Mutating a minibinder against a Microvirga J domain-containing protein

The target, a J domain-containing protein from Microvirga (possibly one domain of it): MVHILIAALNQMRDERDAAISTIATLVKERTRIRAHMTTKSRSPEKPNSLYRNVGLDENCPDFLLKAARMAYRKHFHPDVHPERDRAEAENRFKEVEAVFEKITRLRGR

The starting minibinder: MSEEEREEALEEAEENYKLAKEGLESEKSKIMALELYEEAKEAIKEAETSEEVLAAQIKFLKELIEVLEND

Predicted structure:
Amino acid sequence: MVHILIAALNQMRDERDAAISTIATLVKERTRIRAHMTTKSRSPEKPNSLYRNVGLDENCPDFLLKAARMAYRKHFHPDVHPERDRAEAENRFKEVEAVFEKITRLRGR
Amino acid sequence: MSEEEREEALEEAEENYKLAKEGLESEKSKIMALELYEEAKEAIKEAETSEEVLAAQIKFLKELIEVLEND
Repeated sequence: MVHILIAALNQMRDERDAAISTIATLVKERTRIRAHMTTKSRSPEKPNSLYRNVGLDENCPDFLLKAARMAYRKHFHPDVHPERDRAEAENRFKEVEAVFEKITRLRGR
Repeated sequence: MSEEEREEALEEAEENYKLAKEGLESEKSKIMALELYEEAKEAIKEAETSEEVLAAQIKFLKELIEVLEND
């Protein structure tokens, strides 16, 4: 009886320790991958990178941000492009809108 | 079961939570990890036996692994 209980508790301790090791391994691998991506210096999620993608300063006033968004919407609108260019214009329209949506979230709107 | 054992389990849970949070990228996953950590703290505080503390620890750690794998 007692040796069975001791063995069961020790098995649980081993399971706990294995789970801790698994977490450490997963985090280490994820940190290694993230460091590699950071060394390549390409992060579309950086605030400064977002503003630069649309030609703006991160300190630009809200009225300029709104005006720029409207200008980009007009420029990339599929209707103002020849049919052969509409797919690319639509893709660019979506890409630029995604950037402005992320900027709006960063500003708390 | 001693209060030192409980305190050790709480410290270990905090350490593993902080490590997992450091490894997580999505906000959804970070929120899930926080919720799991709060639940684990309550379970460890309410445990009356060493078996109950270990069960709470194992449950929490396995849930964190799932969050990390699905992040």

All structures and outcomes here were computed by comparing predicted complexes, and none was measured.

1. The first mutation was Ile31 to Asn, in the binder's second helix, where the isoleucine had no lasting contact with the target. Predicted binding was essentially unchanged, and the starting design remained the running best. Asn31 found no partner either, so the change in polarity probably had nothing to act on.

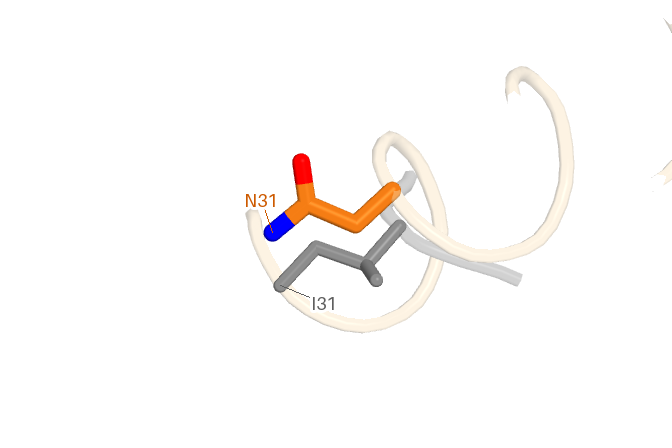
Ile31 to Asn, with no target residue near enough to draw; close-ups show old side chains in gray, new ones in orange and target residues in blue. Throughout, dashed lines are the polar contacts of just the one model drawn; the description keeps to bonds found in a majority of the models.

2. This mutant combined Glu25 to Ile, Leu54 to Ile and Leu68 to Phe. The binder's loop residue Glu25 had grazed target Arg34. In the third helix, Leu54 had rested against target Met12, Arg13 and Arg16, and Leu68 against target Ile23, Leu26 and Val27, with a backbone hydrogen bond to Arg30. In silico, affinity fell far below that of the running best. The mutant could not be placed reliably on the target. Reshaping both leucines may have spoiled the helix's fit, but no single mutation could be blamed.

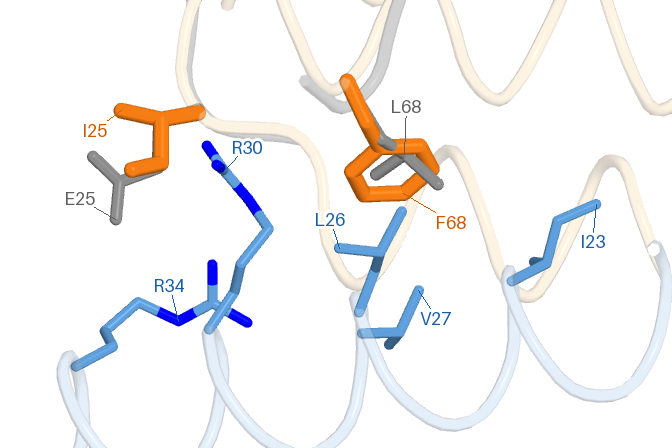
Leu68 to Phe and Glu25 to Ile, with target Ile23, Leu26, Val27, Arg30 and Arg34.

3. Next came Glu51 to Ile, near the start of the binder's third helix, where the glutamate had lain against target Met12. The prediction was a large regression, and the mutation was discarded. No trustworthy binding arrangement emerged. The contacts did not explain this, although glutamate generally suits a helix's first turn better than β-branched isoleucine does.

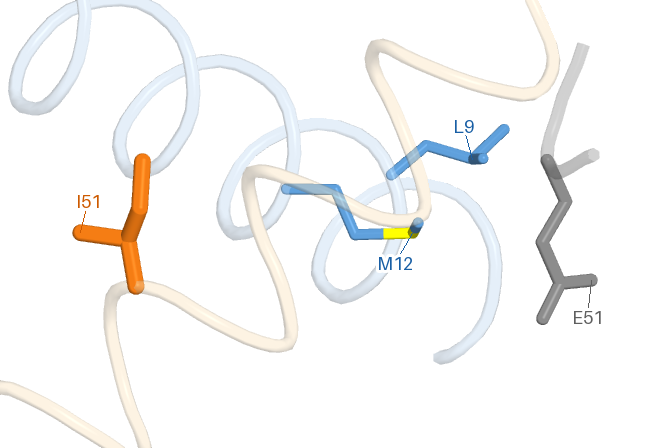
Glu51 to Ile, with target Leu9 and Met12.

4. The binder then received Leu19 to Phe, Glu22 to Lys and Leu24 to Ile. In the first helix, Leu19 had touched target Ala24 and Val27, and Glu22 had brushed target Arg34; Leu24, in the following loop, had no regular partner. Together these left predicted binding about where it was, and none was kept. The binder shifted, with Phe19 also reaching target Ile23, the Lys22 backbone hydrogen bonding to target Arg34, and Ile24 skimming that arginine. Binder Glu12 gained a salt bridge to target Arg16 while binder Gln57 lost its hydrogen bond there, so gains and losses may have cancelled.

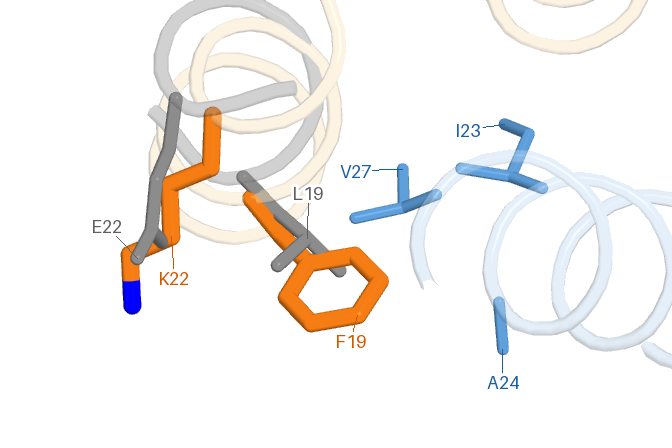
Leu19 to Phe and Glu22 to Lys, with target Ile23, Ala24 and Val27.

5. Lys41 to Gln and Ser50 to Leu altered the binder's second and third helices at positions without steady target contacts. Computed affinity was on par with the running best, which stood. Gln41 stayed clear and Leu50 only brushed target Arg13, presumably burying too little surface to matter.

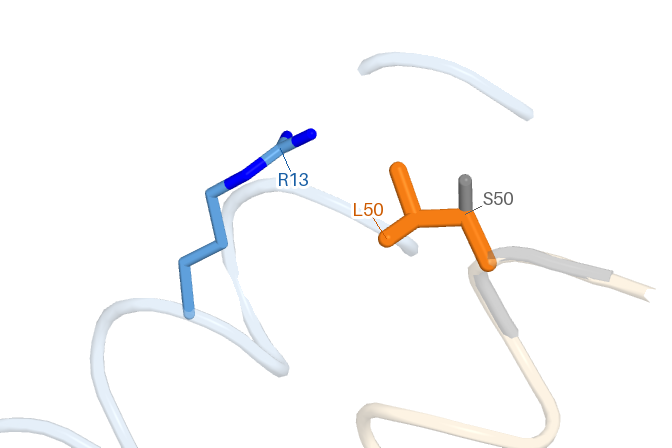
Ser50 to Leu, with target Arg13.

6. This mutant carried Ser26 to Gly in the binder's loop, and Glu27 to Val and Leu34 to Phe in its second helix. None of the old residues had touched the target consistently. The modelled result was an improvement, and the mutant became the running best. Val27 met target Asn53, Glu95 and Val99, while Phe34 settled among target Phe76, His81, Glu88, Ala89 and Arg92. Binder Tyr17 gained a hydrogen bond to target Glu88, and binder Glu12 a salt bridge to target Arg16. Gly26 made no contact but may have loosened the loop. The gain plausibly came from engaging a second target surface, though the three mutations could not be credited separately.

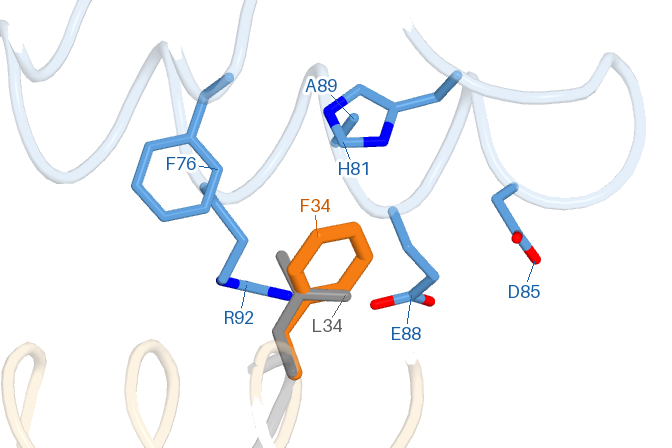
Leu34 to Phe, with target Phe76, His81, Asp85, Glu88, Ala89 and Arg92.

7. The next mutations were Asn16 to Ala, Gly23 to Val and Leu68 to Ile. In the binder's first helix, Asn16 had grazed target Ile20, and the Gly23 backbone had hydrogen bonded to target Arg30 and Arg34. Leu68 had covered target Ile23, Leu26 and Val27 and bonded to Arg30. The combination was predicted to weaken binding greatly and was dropped. The binder sat differently, with Ala16 just reaching target Ile23, Val23 against target Glu15, Arg16 and Ala19, and Ile68 on target Ile20. Valine may have crowded a close approach that glycine allowed, but the other mutations could also have contributed.

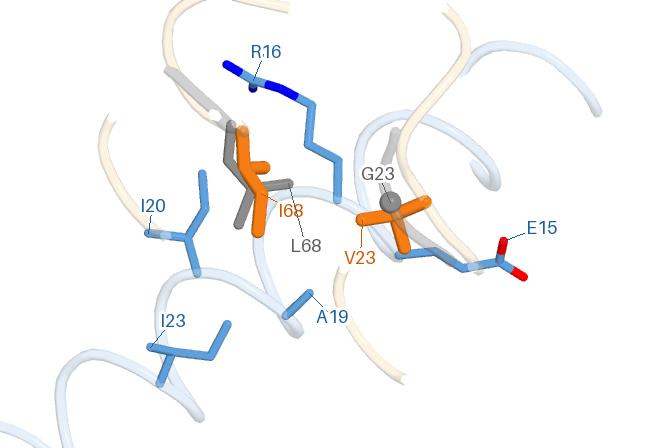
Leu68 to Ile and Gly23 to Val, with target Glu15, Arg16, Ala19, Ile20 and Ile23.

8. Glu14 to Phe, Ala20 to Val and Phe34 to Glu were made together. The binder's first-helix residues Glu14 and Ala20 had lightly touched target Arg84 and target Ile23 and Val27, respectively, while Phe34 had occupied the site around target Phe76. In silico, affinity roughly matched the running best, which was retained. Neither Phe14 nor Glu34 held a contact, and binder Tyr17 lost target Glu88. However, Val20 pressed against target Ile23, and binder Val27 gained backbone hydrogen bonding with target Asn53. These may have compensated; in any case, Phe34 was dispensable in this setting.

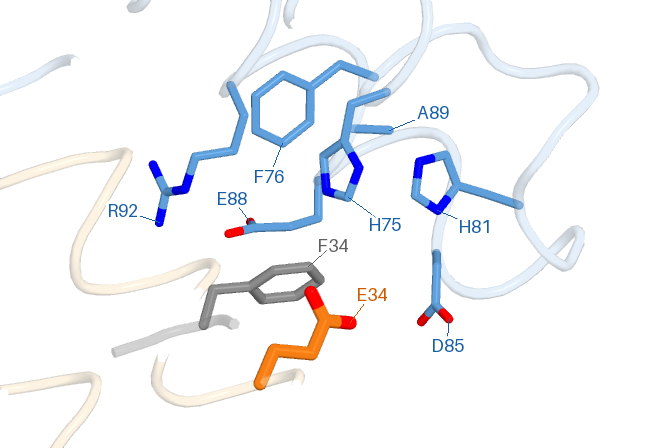
Phe34 to Glu, with target His75, Phe76, His81, Asp85, Glu88, Ala89 and Arg92.

9. The binder's third helix received Ala55 to Trp, Gln57 to Asp and Leu68 to Tyr. Ala55 had skimmed target Met12, Gln57 had leaned on target Arg16, and Leu68 had lain across target Ile23, Leu26 and Val27. The prediction was a steep regression, so the running best stayed. Trp55 and Asp57 kept the old partners, but Tyr68 traded target Ile23 for contact with Arg30. Binder Gly23 lost its hydrogen bond to that arginine, and binder Leu61 left target Arg16. Added bulk may have unseated the helix. Phe, Ile and Tyr at position 68 had each appeared in much poorer mutants, though never alone.

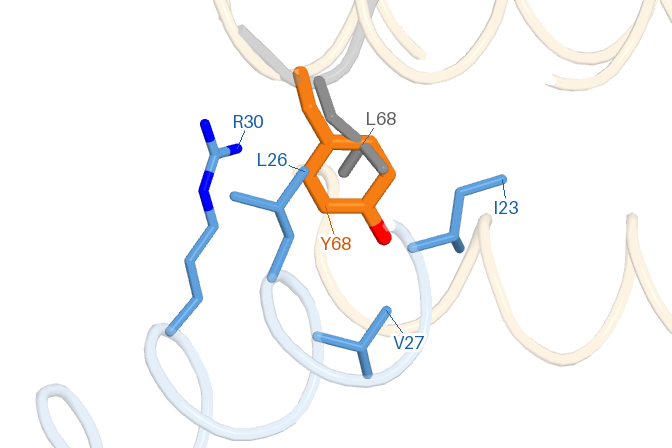
Leu68 to Tyr, with target Ile23, Leu26, Val27 and Arg30.

10. Lys21 to Asn changed a first-helix binder residue that had formed a salt bridge with target Glu88 while lying near the positive target Arg92. This mutation improved predicted binding and was carried forward. Asn21 hydrogen bonded to target Glu88, although binder Glu12 lost its salt bridge to target Arg16. The neutral amide probably kept a useful partner while relieving repulsion, a reminder to judge a salt bridge together with its neighbours.

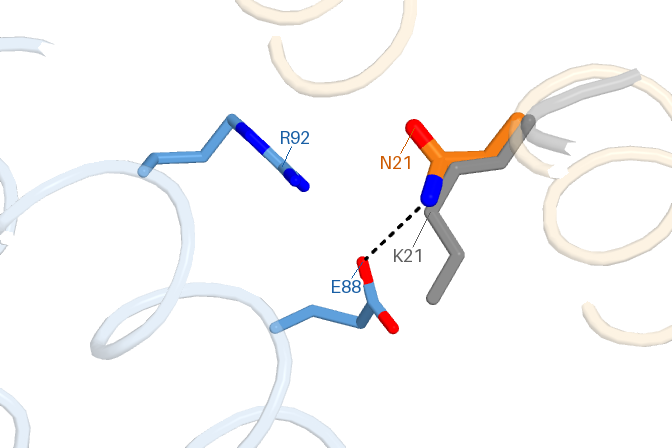
Lys21 to Asn, with target Glu88 and Arg92.

11. In the binder's second helix, the mutation Lys28 to Asp reversed the charge of a residue resting on target Asn53. Computed affinity was level with the running best, and the mutation was not kept. Asp28 preserved the contact and added a backbone hydrogen bond to the same asparagine. With this neutral partner, the sign of the charge apparently mattered little.

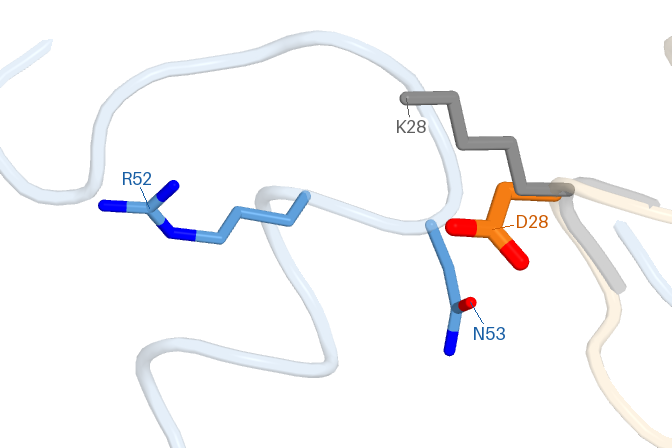
Lys28 to Asp, with target Arg52 and Asn53.

12. This mutant paired Glu25 to Leu with Ile31 to Ala. In the running best, binder Glu25 formed a salt bridge with target Arg34, and binder Ile31 by then touched target Phe76 and Val96. The model indicated a large regression, and both mutations were discarded. Leu25 still lay against the arginine but could not pair with its charge, and binder Gly23 lost its hydrogen bond there. Ala31 retained only target Phe76. Either the weaker hold on target Arg34 or the much smaller side chain at position 31 could have been responsible.

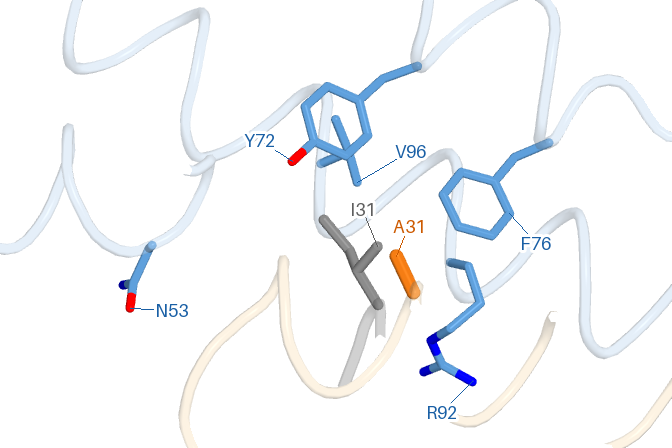
Ile31 to Ala, with target Asn53, Tyr72, Phe76, Arg92 and Val96.

13. Lys30 to Tyr replaced a second-helix binder residue that had lain along target Arg92, despite their like charges, and formed a salt bridge with target Glu95. Predicted binding worsened sharply, leaving the running best in place. Tyr30 touched target Phe76 and Arg92, but the salt bridge vanished, and binder Tyr17 lost its hydrogen bonds to target Glu88 and Arg92. The ring probably disturbed this polar network. Unlike at position 21, removing a lysine near target Arg92 brought no net benefit.

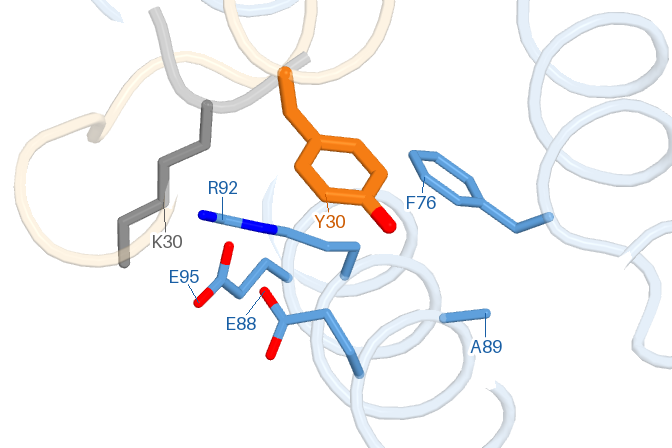
Lys30 to Tyr, with target Phe76, Glu88, Ala89, Arg92 and Glu95.

14. Ile31 to Asn returned, joined by Ile65 to Arg in the binder's third helix. Ile31 had touched target Phe76 and Val96, and Ile65 had touched target Ala19, Thr22 and Ile23. In silico, affinity improved, and this mutant became the running best. Asn31 stayed against target Phe76 and hydrogen bonded to target Arg92, while Arg65 kept only target Thr22. Binder Glu12 regained its salt bridge to target Arg16, and binder Tyr37 reached target Asp85. Asn31 now had a polar partner that it had lacked in the first mutant, which may have helped, but its effect was not separated from that of Arg65.

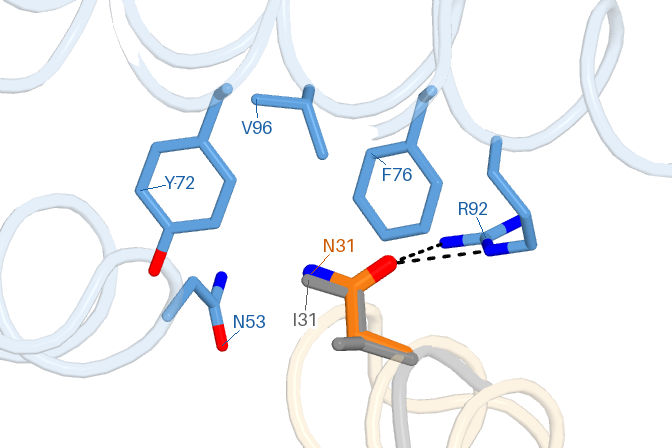
Ile31 to Asn, with target Asn53, Tyr72, Phe76, Arg92 and Val96.

15. Leu61 to Ile and Glu69 to Ala both fell in the binder's third helix. Leu61 had spanned target Arg16, Ala19, Ile20 and Ile23, whereas Glu69 had only brushed target Leu26. The predicted result was a regression, and neither was kept. Ile61 held only target Ala19 and Ile20, and Ala69 lost contact. Isoleucine branches nearer the backbone than leucine and probably covered this patch less well, although the alanine may have shared the cost.

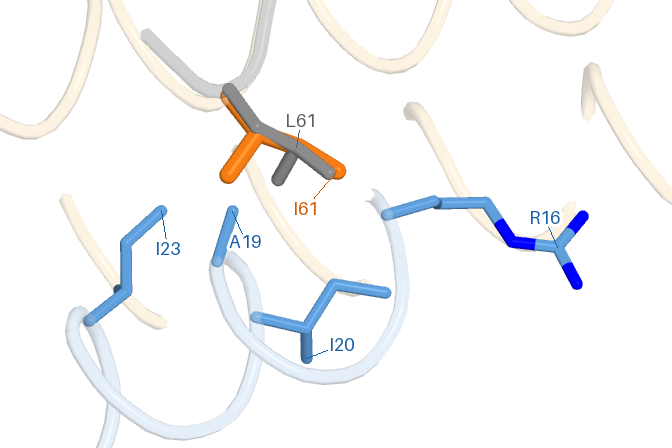
Leu61 to Ile, with target Arg16, Ala19, Ile20 and Ile23.

16. This mutant combined Lys30 to Arg, Asn31 to Met and Leu61 to Tyr. Binder Lys30 had paired with target Glu95, Asn31 had hydrogen bonded to target Arg92, and Leu61 had covered the patch around target Ile20. Predicted binding worsened, so the running best stood. Arg30 kept the salt bridge but brought its charge close to target Arg92. Met31 touched target Tyr72, Phe76 and Val96 without the hydrogen bond, and Tyr61 lost target Ala19. Binder Glu12 also lost its salt bridge. The added nonpolar contact apparently did not repay these changes, whose separate effects were unknown.

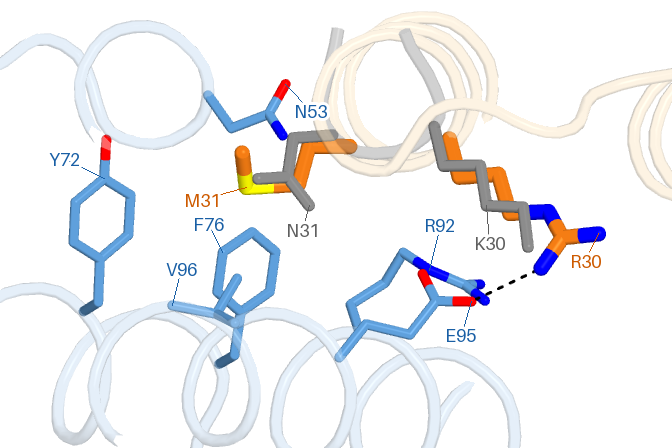
Asn31 to Met and Lys30 to Arg, with target Asn53, Tyr72, Phe76, Arg92, Glu95 and Val96.

The best design overall was mutant 14, which carried Lys21 to Asn, Ser26 to Gly, Glu27 to Val, Ile31 to Asn, Leu34 to Phe and Ile65 to Arg. Its interface was modelled with confidence, and its predicted binding was far better than that of the starting design.

Its sequence: MSEEEREEALEEAEENYKLANEGLEGVKSKNMAFELYEEAKEAIKEAETSEEVLAAQIKFLKELREVLEND

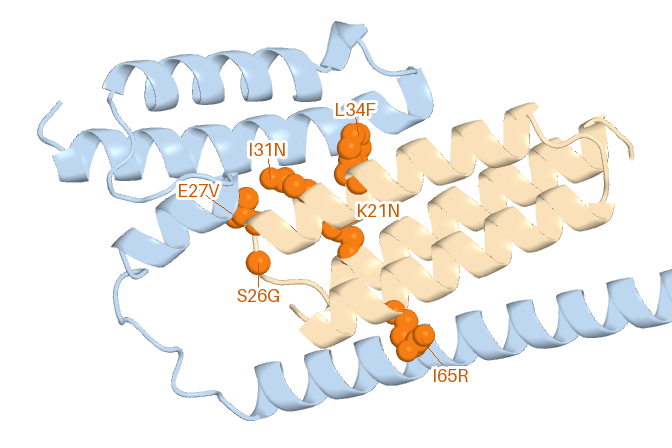
The whole final complex, with the target in pale blue, the binder in pale orange and side chains that differ from the start as orange spheres.

The predictions favored a binder that engaged two target surfaces. Along the target helix from Met12 to Arg34, they favored aliphatic side chains at binder Leu54, Ile58, Leu61 and Leu68, with Leu19 alongside. Around these lay salt bridges from binder Glu12, Glu25, Lys62 and Asp71 to target Arg16, Arg34, Glu15 and Arg30, respectively, and a backbone hydrogen bond from binder Gly23 to target Arg30.

On the surface around target Phe76, Glu88, Arg92 and Glu95, they favored mixed chemistry: a neutral amide at binder position 21, lysine at 30, and Tyr17 and Asn31 as hydrogen-bonding partners. Binder Val27 and Phe34 supplied nonpolar contact, although the phenylalanine was replaceable in one combination.

The clearest things to avoid, each tested alone, were isoleucine at binder position 51, tyrosine at 30 and a return to lysine at 21. Less certainly, because the mutations came in groups, the predictions argued against β-branched or aromatic replacements for binder Leu61 and Leu68, valine at 23, nonpolar residues at 25 and alanine at 31.